A binder for this site on a GntR family transcriptional regulator from Cyanophyceae has a mixed surface to cover. Hydrophobic and aromatic side chains on a mostly helical face lie between basic residues on one side and acidic ones on the other, so burying the greasy part means accommodating both kinds of charge.

Target sequence: MNIVLERQSSKPIYLQIRDRISHLIKSGALKAGDRLPSIRALAESLQVNKLTIIEAYSVLEADGIIAARQGSGYFVSSVTSSCNNLTLFCHSGSSIIKYKC

Starting minibinder, 90 residues: EEIEENISKEQAINILINFIEYFINNIEDFDDEIDDELLQLLSLLRKLEKKDKDSKSLFKKVRKMLKKAPDMSPKEMIKTLKKMIKELLQ

All structures here are predictions, and every binding outcome is computed from them, not measured. Each candidate is built on and compared with the baseline, the best design up to that point. Edits always refer to the binder, whose third helix supplies most of the starting interface.

## Candidate 1: L42F

Leu42, in the binder's third helix, only grazes the target's Ile54, Glu55 and Ser58. With L42F, computed binding stays about level. The phenylalanine does pack against Ile54 and Glu55, but the closer fit brings no evident gain in this setting.

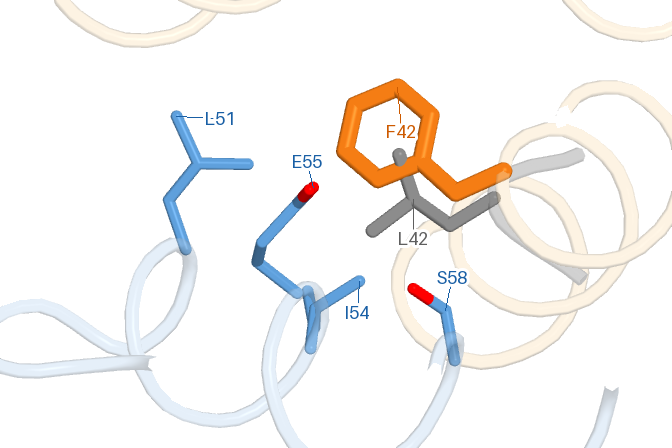
L42F near target Leu51, Ile54, Glu55 and Ser58, with the old binder overlaid on the new pose; close-ups show old side chains in gray, new ones in orange and target residues in blue. Here and below, any dashes link polar atoms that lie close in one sampled model; the discussion ignores those that don't recur across predictions.

## Candidate 2: D32E+R46H

Both positions are in the third helix. Asp32 forms a salt bridge with target Arg40, while Arg46 hydrogen-bonds to target Ser58 and lies against Val59 and Ala62. The pair leaves computed binding essentially unchanged. Glu32 keeps the bridge and His46 keeps the hydrogen bond and packing, so each probably does much the same job as its predecessor.

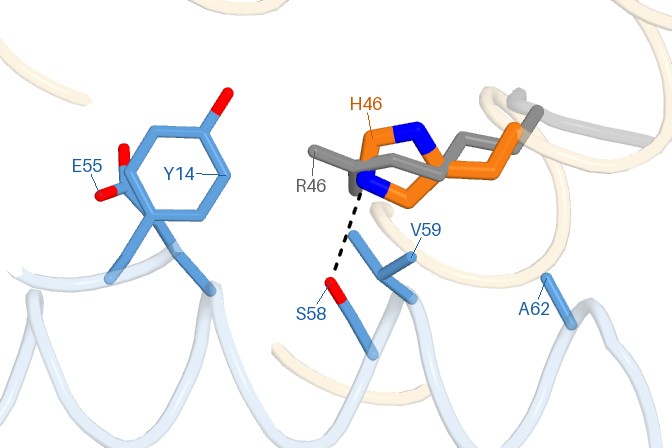
R46H with target Tyr14, Glu55, Ser58, Val59 and Ala62.

## Candidate 3: D36F+S43R

These edits replace small polar residues of the third helix: Asp36, hydrogen-bonded to target Tyr74, and Ser43, hydrogen-bonded to target Glu61. Computed binding goes down sharply, and no reliable pose emerges. Phenylalanine cannot reproduce the aspartate's hydrogen bond, and arginine may be too long for the serine's place, but either edit could be responsible.

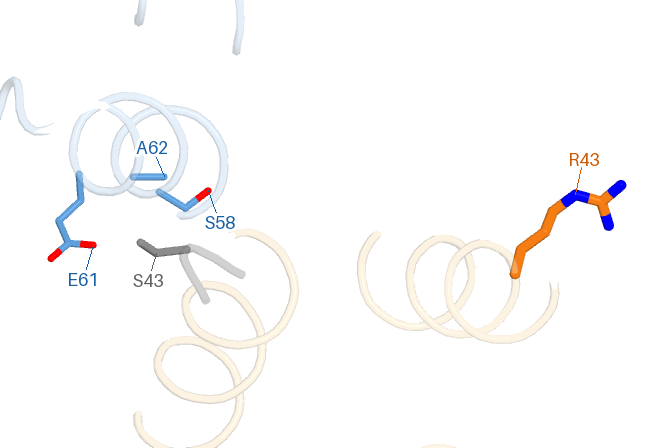
S43R laid onto the earlier design's pose, near target Ser58, Glu61 and Ala62.

## Candidate 4: D31S+L39V

Binder Asp31 is a loop residue with no consistent target contact. Leu39, in the third helix, nestles among the target's Ile39, Ile54, Tyr57, Ser58 and Tyr74. Predicted binding holds about steady. Ser31 also stays clear of the target, and the shorter Val39 loses Ile39 but keeps the rest. The pose shifts, bringing binder Leu42 against Ser58 and binder Lys67 into a salt bridge with Glu55, which may offset the loss.

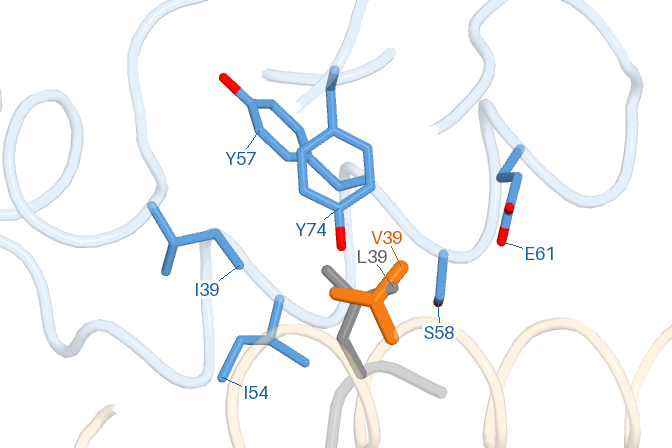
L39V among target Ile39, Ile54, Tyr57, Ser58, Glu61 and Tyr74.

## Candidate 5: L38A

Leu38, also in the third helix, rests on target Ile54. Trimming it to alanine makes no real difference to computed binding. Ala38 hardly reaches Ile54, which suggests that this particular hydrophobic contact contributes little.

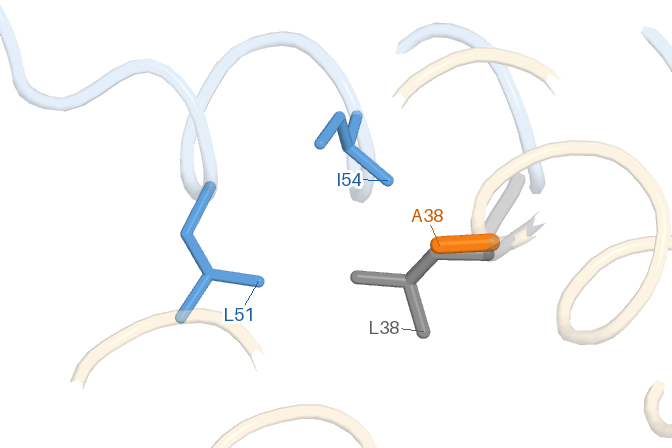
L38A beside target Leu51 and Ile54.

## Candidate 6: R46Y+E87K

Binder Arg46 contacts target Ser58, Val59 and Ala62, whereas Glu87, in the fifth helix, has no lasting contact. Computed binding comes out about the same. Tyr46 gives up the hydrogen bond to Ser58 and packs on Ser58, Val59 and Phe89, while Lys87 remains uninvolved. The pose moves, and binder Glu21 and Lys50 meet target Ile97 and Leu88, respectively. This looks like an even trade of contacts.

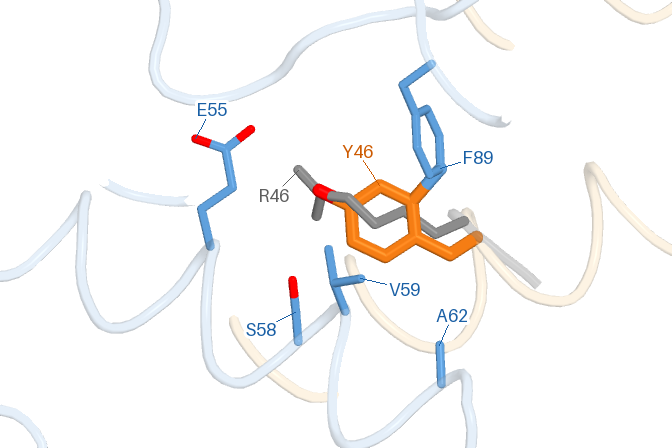
R46Y near target Glu55, Ser58, Val59, Ala62 and Phe89, with the old binder overlaid on the new pose.

## Candidate 7: I24M

Ile24 sits in the binder's second helix and touches target Leu51. I24M is predicted to boost binding, and it becomes the baseline. Met24 packs on the same leucine, but elsewhere binder Asp29 gains a salt bridge with target Arg40, Asp32 gains one with target Lys50, and Glu21 settles against target Glu55. A flexible, unbranched side chain may let the neighboring parts of the binder seat better.

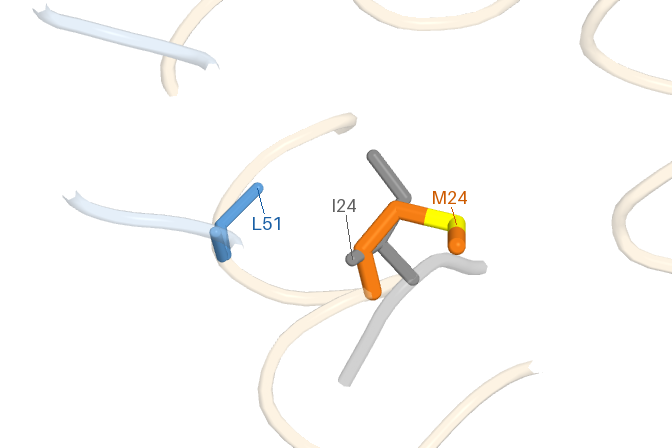
I24M against target Leu51.

## Candidate 8: E21Y+L42E

Glu21, in the binder's second helix, lies against target Glu55 despite their like charges, and binder Leu42 now touches Glu55 too. This combination is predicted to diminish binding severely, with no trustworthy pose. One plausible cause is that Glu42 puts a new negative charge beside Glu55, close to the hydrophobic patch. The bulky Tyr21 could also contribute.

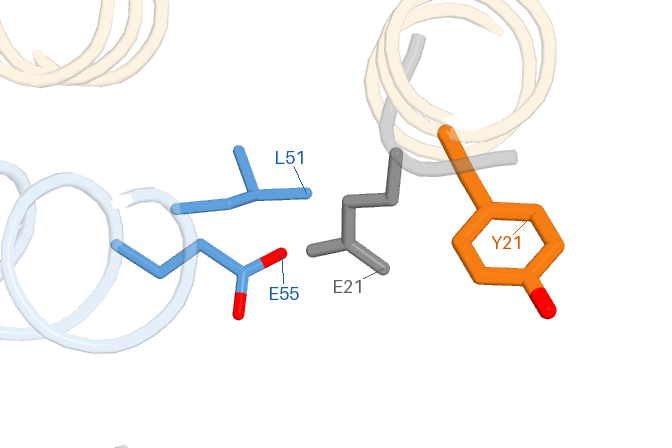
E21Y laid onto the earlier design's pose, near target Leu51 and Glu55.

## Candidate 9: E21R+S57Y

Binder Glu21, still facing the like charge of target Glu55, changes along with binder Ser57, a loop residue without steady target contact. Computed binding goes up, and both edits join the baseline. Arg21 forms a salt bridge with Glu55, hydrogen-bonds to target Tyr14 and packs on Leu51. Binder Arg46 also gains a hydrogen bond to Tyr14. Turning repulsion into attraction is the likeliest explanation, since the binder's new Tyr57 stays off the interface, though neither edit is tested alone.

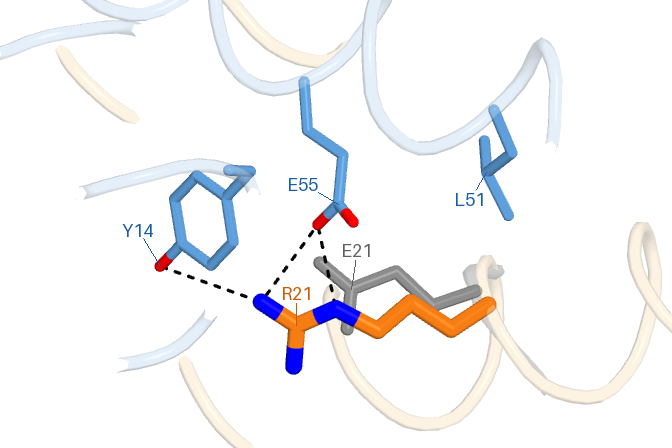
E21R with target Tyr14, Leu51 and Glu55.

## Candidate 10: D35M+L39V

Asp35, in the third helix, makes a salt bridge with target Lys50 and touches Ile54. Binder Leu39 now contacts target Ile54, Tyr57, Ser58 and Tyr74. Together the edits send computed binding far down. Val39 keeps those partners, and Met35 spreads over target Ile39, Arg40, Lys50 and Ile54. However, Lys50 loses its bridges to binder positions 32 and 35 and its hydrogen bond to the backbone of binder Phe30, which turns to Arg40. That disruption makes D35M the stronger suspect.

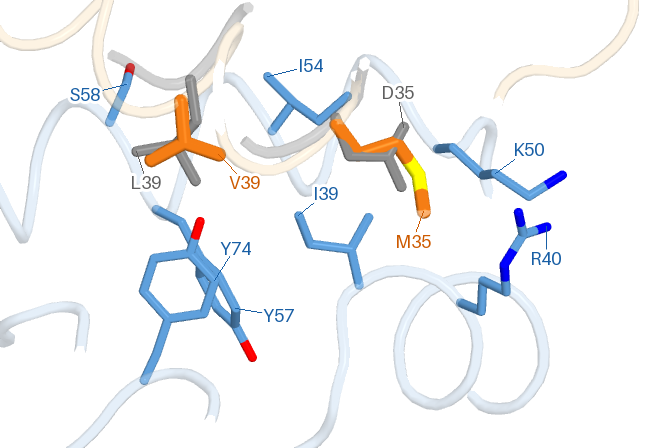
L39V and D35M with target Ile39, Arg40, Lys50, Ile54, Tyr57, Ser58 and Tyr74.

## Candidate 11: L39N+R46Y

Binder Leu39 occupies the patch around target Ile54 and Tyr57, and Arg46 hydrogen-bonds to target Tyr14 while touching Val59 and Ala62. Predicted binding falls steeply, and the complex has no dependable pose. A polar amide in a largely hydrophobic pocket is a likely cause. R46Y was tolerated in candidate 6, but that was before the arginine reached Tyr14, so it may share the blame.

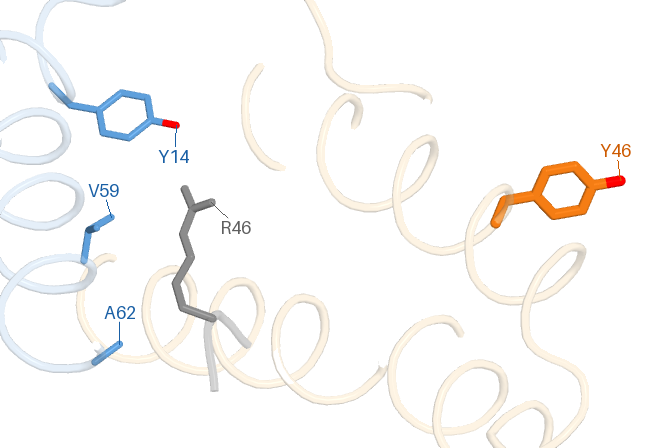
R46Y laid onto the earlier design's pose, near target Tyr14, Val59 and Ala62.

## Candidate 12: L38R+L42Y

Binder Leu38 lies on target Ile54, and Leu42 on target Glu55. Replacing both is predicted to diminish binding greatly, and no convincing pose is found. Arg38 would bring positive charge near Ile54 and target Lys50, and Tyr42 would add a hydroxyl that needs a partner. Tolerance of alanine at 38 and phenylalanine at 42 need not extend to these more polar groups.

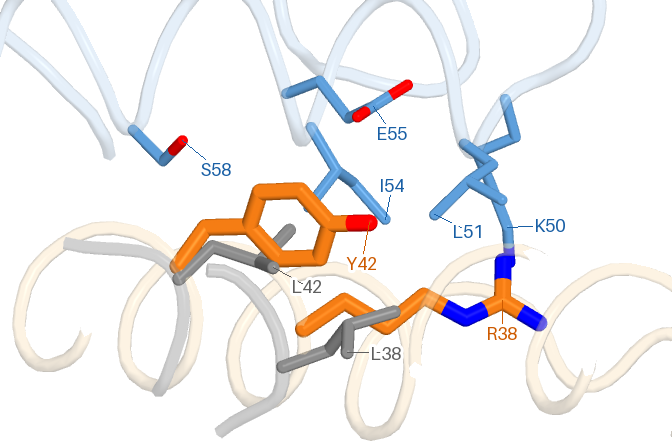
L42Y and L38R laid onto the earlier design's pose, near target Lys50, Leu51, Ile54, Glu55 and Ser58.

## Candidate 13: F30W+L39F

Phe30, in the loop before the binder's third helix, packs on target Lys50 and Ile54 and hydrogen-bonds to Lys50 through its backbone. Binder Leu39 sits in the adjoining pocket. Computed binding drops a long way, leaving no credible pose. Both replacements are larger, so crowding around Ile54 is a reasonable guess, although their effects cannot be separated.

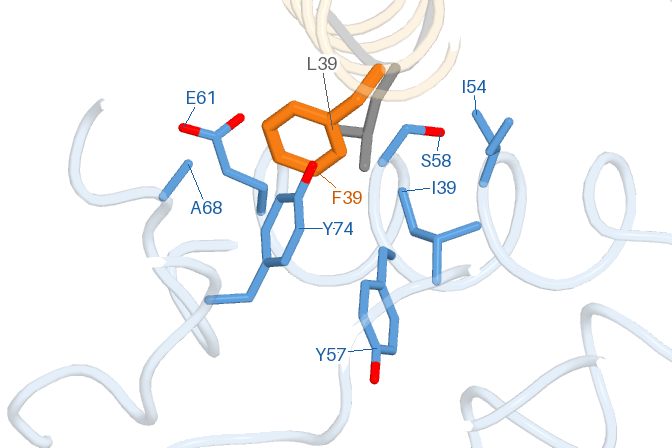
L39F with target Ile39, Ile54, Tyr57, Ser58, Glu61, Ala68 and Tyr74.

## Candidate 14: D36E+L38V

Binder Asp36 hydrogen-bonds to target Tyr74, and Leu38 touches target Ile54. With these conservative swaps, computed binding goes down. Both new residues keep their partners, but binder Phe30 loses its backbone bond to target Lys50 and its packing on Ile54. Binder Asp29 also replaces Asp32 in bridging to Lys50. The cost seems to lie in this rearranged loop, and either edit might trigger it.

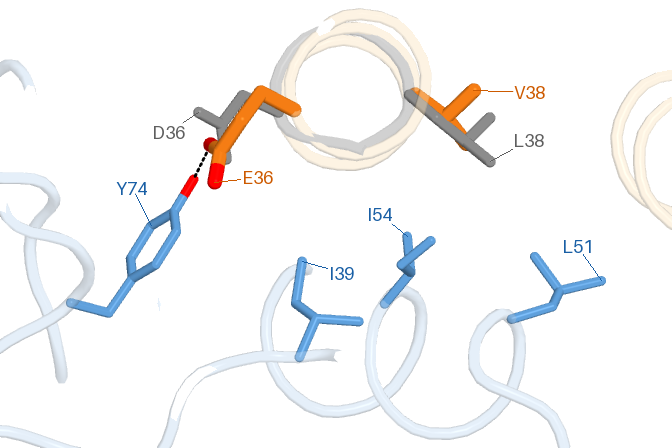
D36E and L38V with target Ile39, Leu51, Ile54 and Tyr74.

## Candidate 15: D35M

This time binder Asp35, the salt-bridge partner of target Lys50, changes alone. The edit is predicted to diminish binding heavily. Met35 again covers target Ile39, Arg40, Lys50 and Ile54, and again Lys50 loses its polar links to binder positions 30, 32 and 35. D35M is therefore enough to account for a drop like that of candidate 10. The carboxylate apparently organizes a network that extra hydrophobic contact cannot replace.

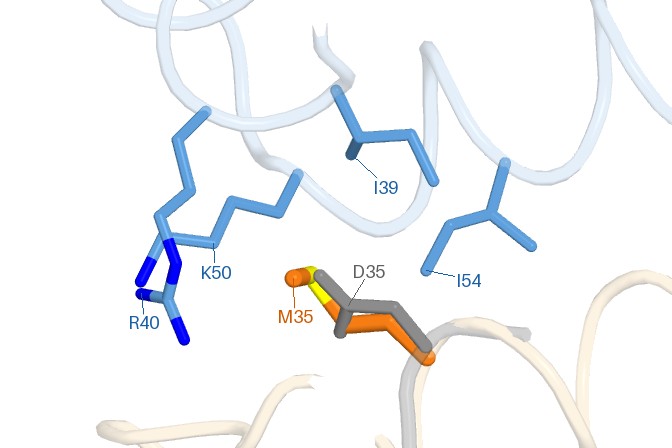
D35M with target Ile39, Arg40, Lys50 and Ile54.

## Candidate 16: L42F+K50R

Binder Leu42 touches target Glu55, and the binder's own Lys50, farther along the third helix, forms a salt bridge with target Asp63. Computed binding goes up, so both edits are carried into the baseline. Phe42 packs across target Leu51, Ile54 and Glu55. Arg50 keeps the Asp63 bridge and adds a hydrogen bond to the backbone of target Ala62, while binder Arg46 now pairs with Glu55. Since L42F alone was neutral in candidate 1, the gain may come from the arginine's extra hydrogen-bonding capacity, from the ring fitting this newer baseline better, or from both.

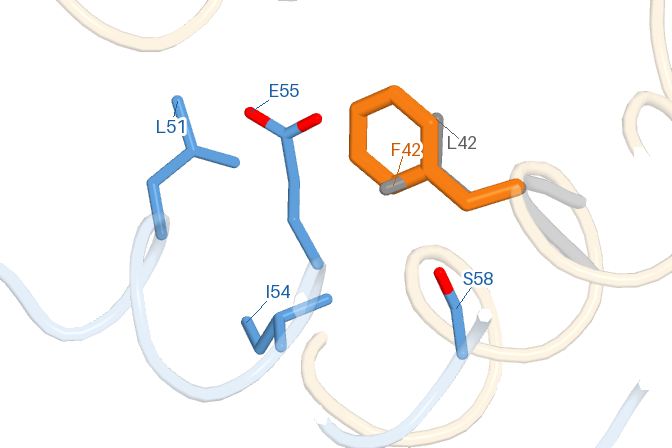
L42F with target Leu51, Ile54, Glu55 and Ser58.

## Candidate 17: F30M+L39V

Binder Phe30 holds its ring and backbone against target Lys50 and also touches Ile54, while Leu39 fills the pocket by target Tyr57 and Tyr74. The pair lowers computed binding. Val39 retains the leucine's partners, but Met30 only brushes Lys50 and Ile54, and binder Asp29 loses its bridge to target Arg40. The aromatic ring may be what steadies this loop, though a contribution from L39V cannot be excluded.

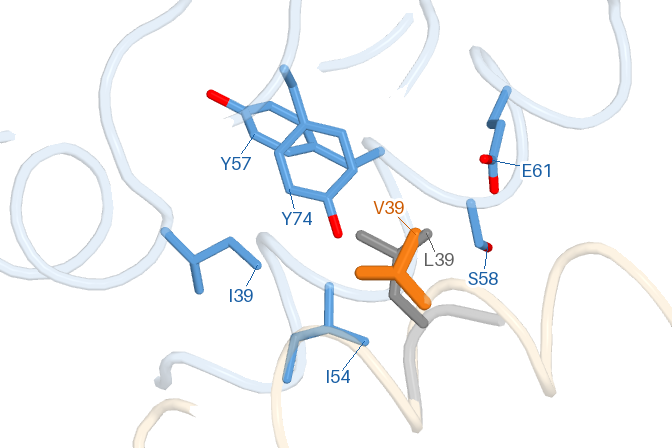
L39V with target Ile39, Ile54, Tyr57, Ser58, Glu61 and Tyr74.

## What this target wants

The best design is candidate 16, which carries E21R+I24M+L42F+K50R+S57Y. Its computed binding is far above that of the starting design, and its interface is predicted with confidence.

Final sequence: EEIEENISKEQAINILINFIRYFMNNIEDFDDEIDDELLQLFSLLRKLERKDKDSKYLFKKVRKMLKKAPDMSPKEMIKTLKKMIKELLQ

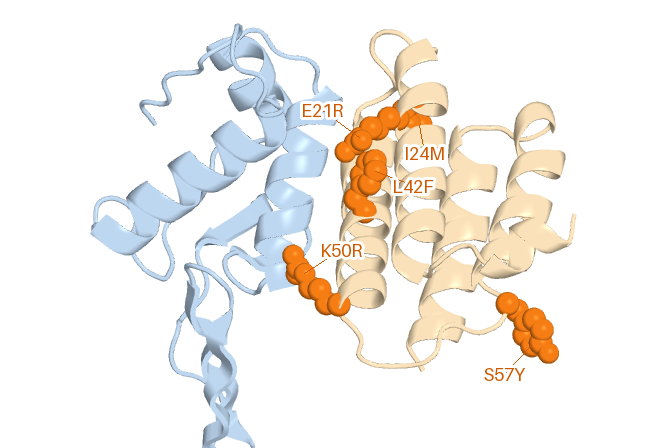
The final complex, with the target in pale blue, the binder in pale orange and side chains that differ from the start as orange spheres.

The predictions favor a hydrophobic center flanked by complementary charges. In the center, binder Leu39 fits among target Ile54, Tyr57, Ser58 and Tyr74, Phe30 and Phe42 flank Ile54, and Met24 covers Leu51. Position 39 seems to need a moderately sized aliphatic side chain, while position 38 tolerates alanine.

Toward the target's Arg40 and Lys50, the predictions favor binder acids at 29, 32 and 35, with the clearest evidence for Asp35. Toward the target's Glu55, Glu61 and Asp63, they favor basic residues, as in binder Arg21, Arg46, Lys47 and Arg50, although position 46 accepted histidine and tyrosine early on. Binder Asp36 and Ser43 supply short hydrogen-bonding side chains for target Tyr74 and Glu61.

The main thing to avoid is trading binder Asp35 for a hydrophobic residue such as methionine, or otherwise loosening the Phe30 loop from target Lys50. On the weaker evidence of paired edits, the predictions also disfavor charged or polar groups at binder positions 38, 39 and 42, and added bulk at 30, 36, 39 and 43.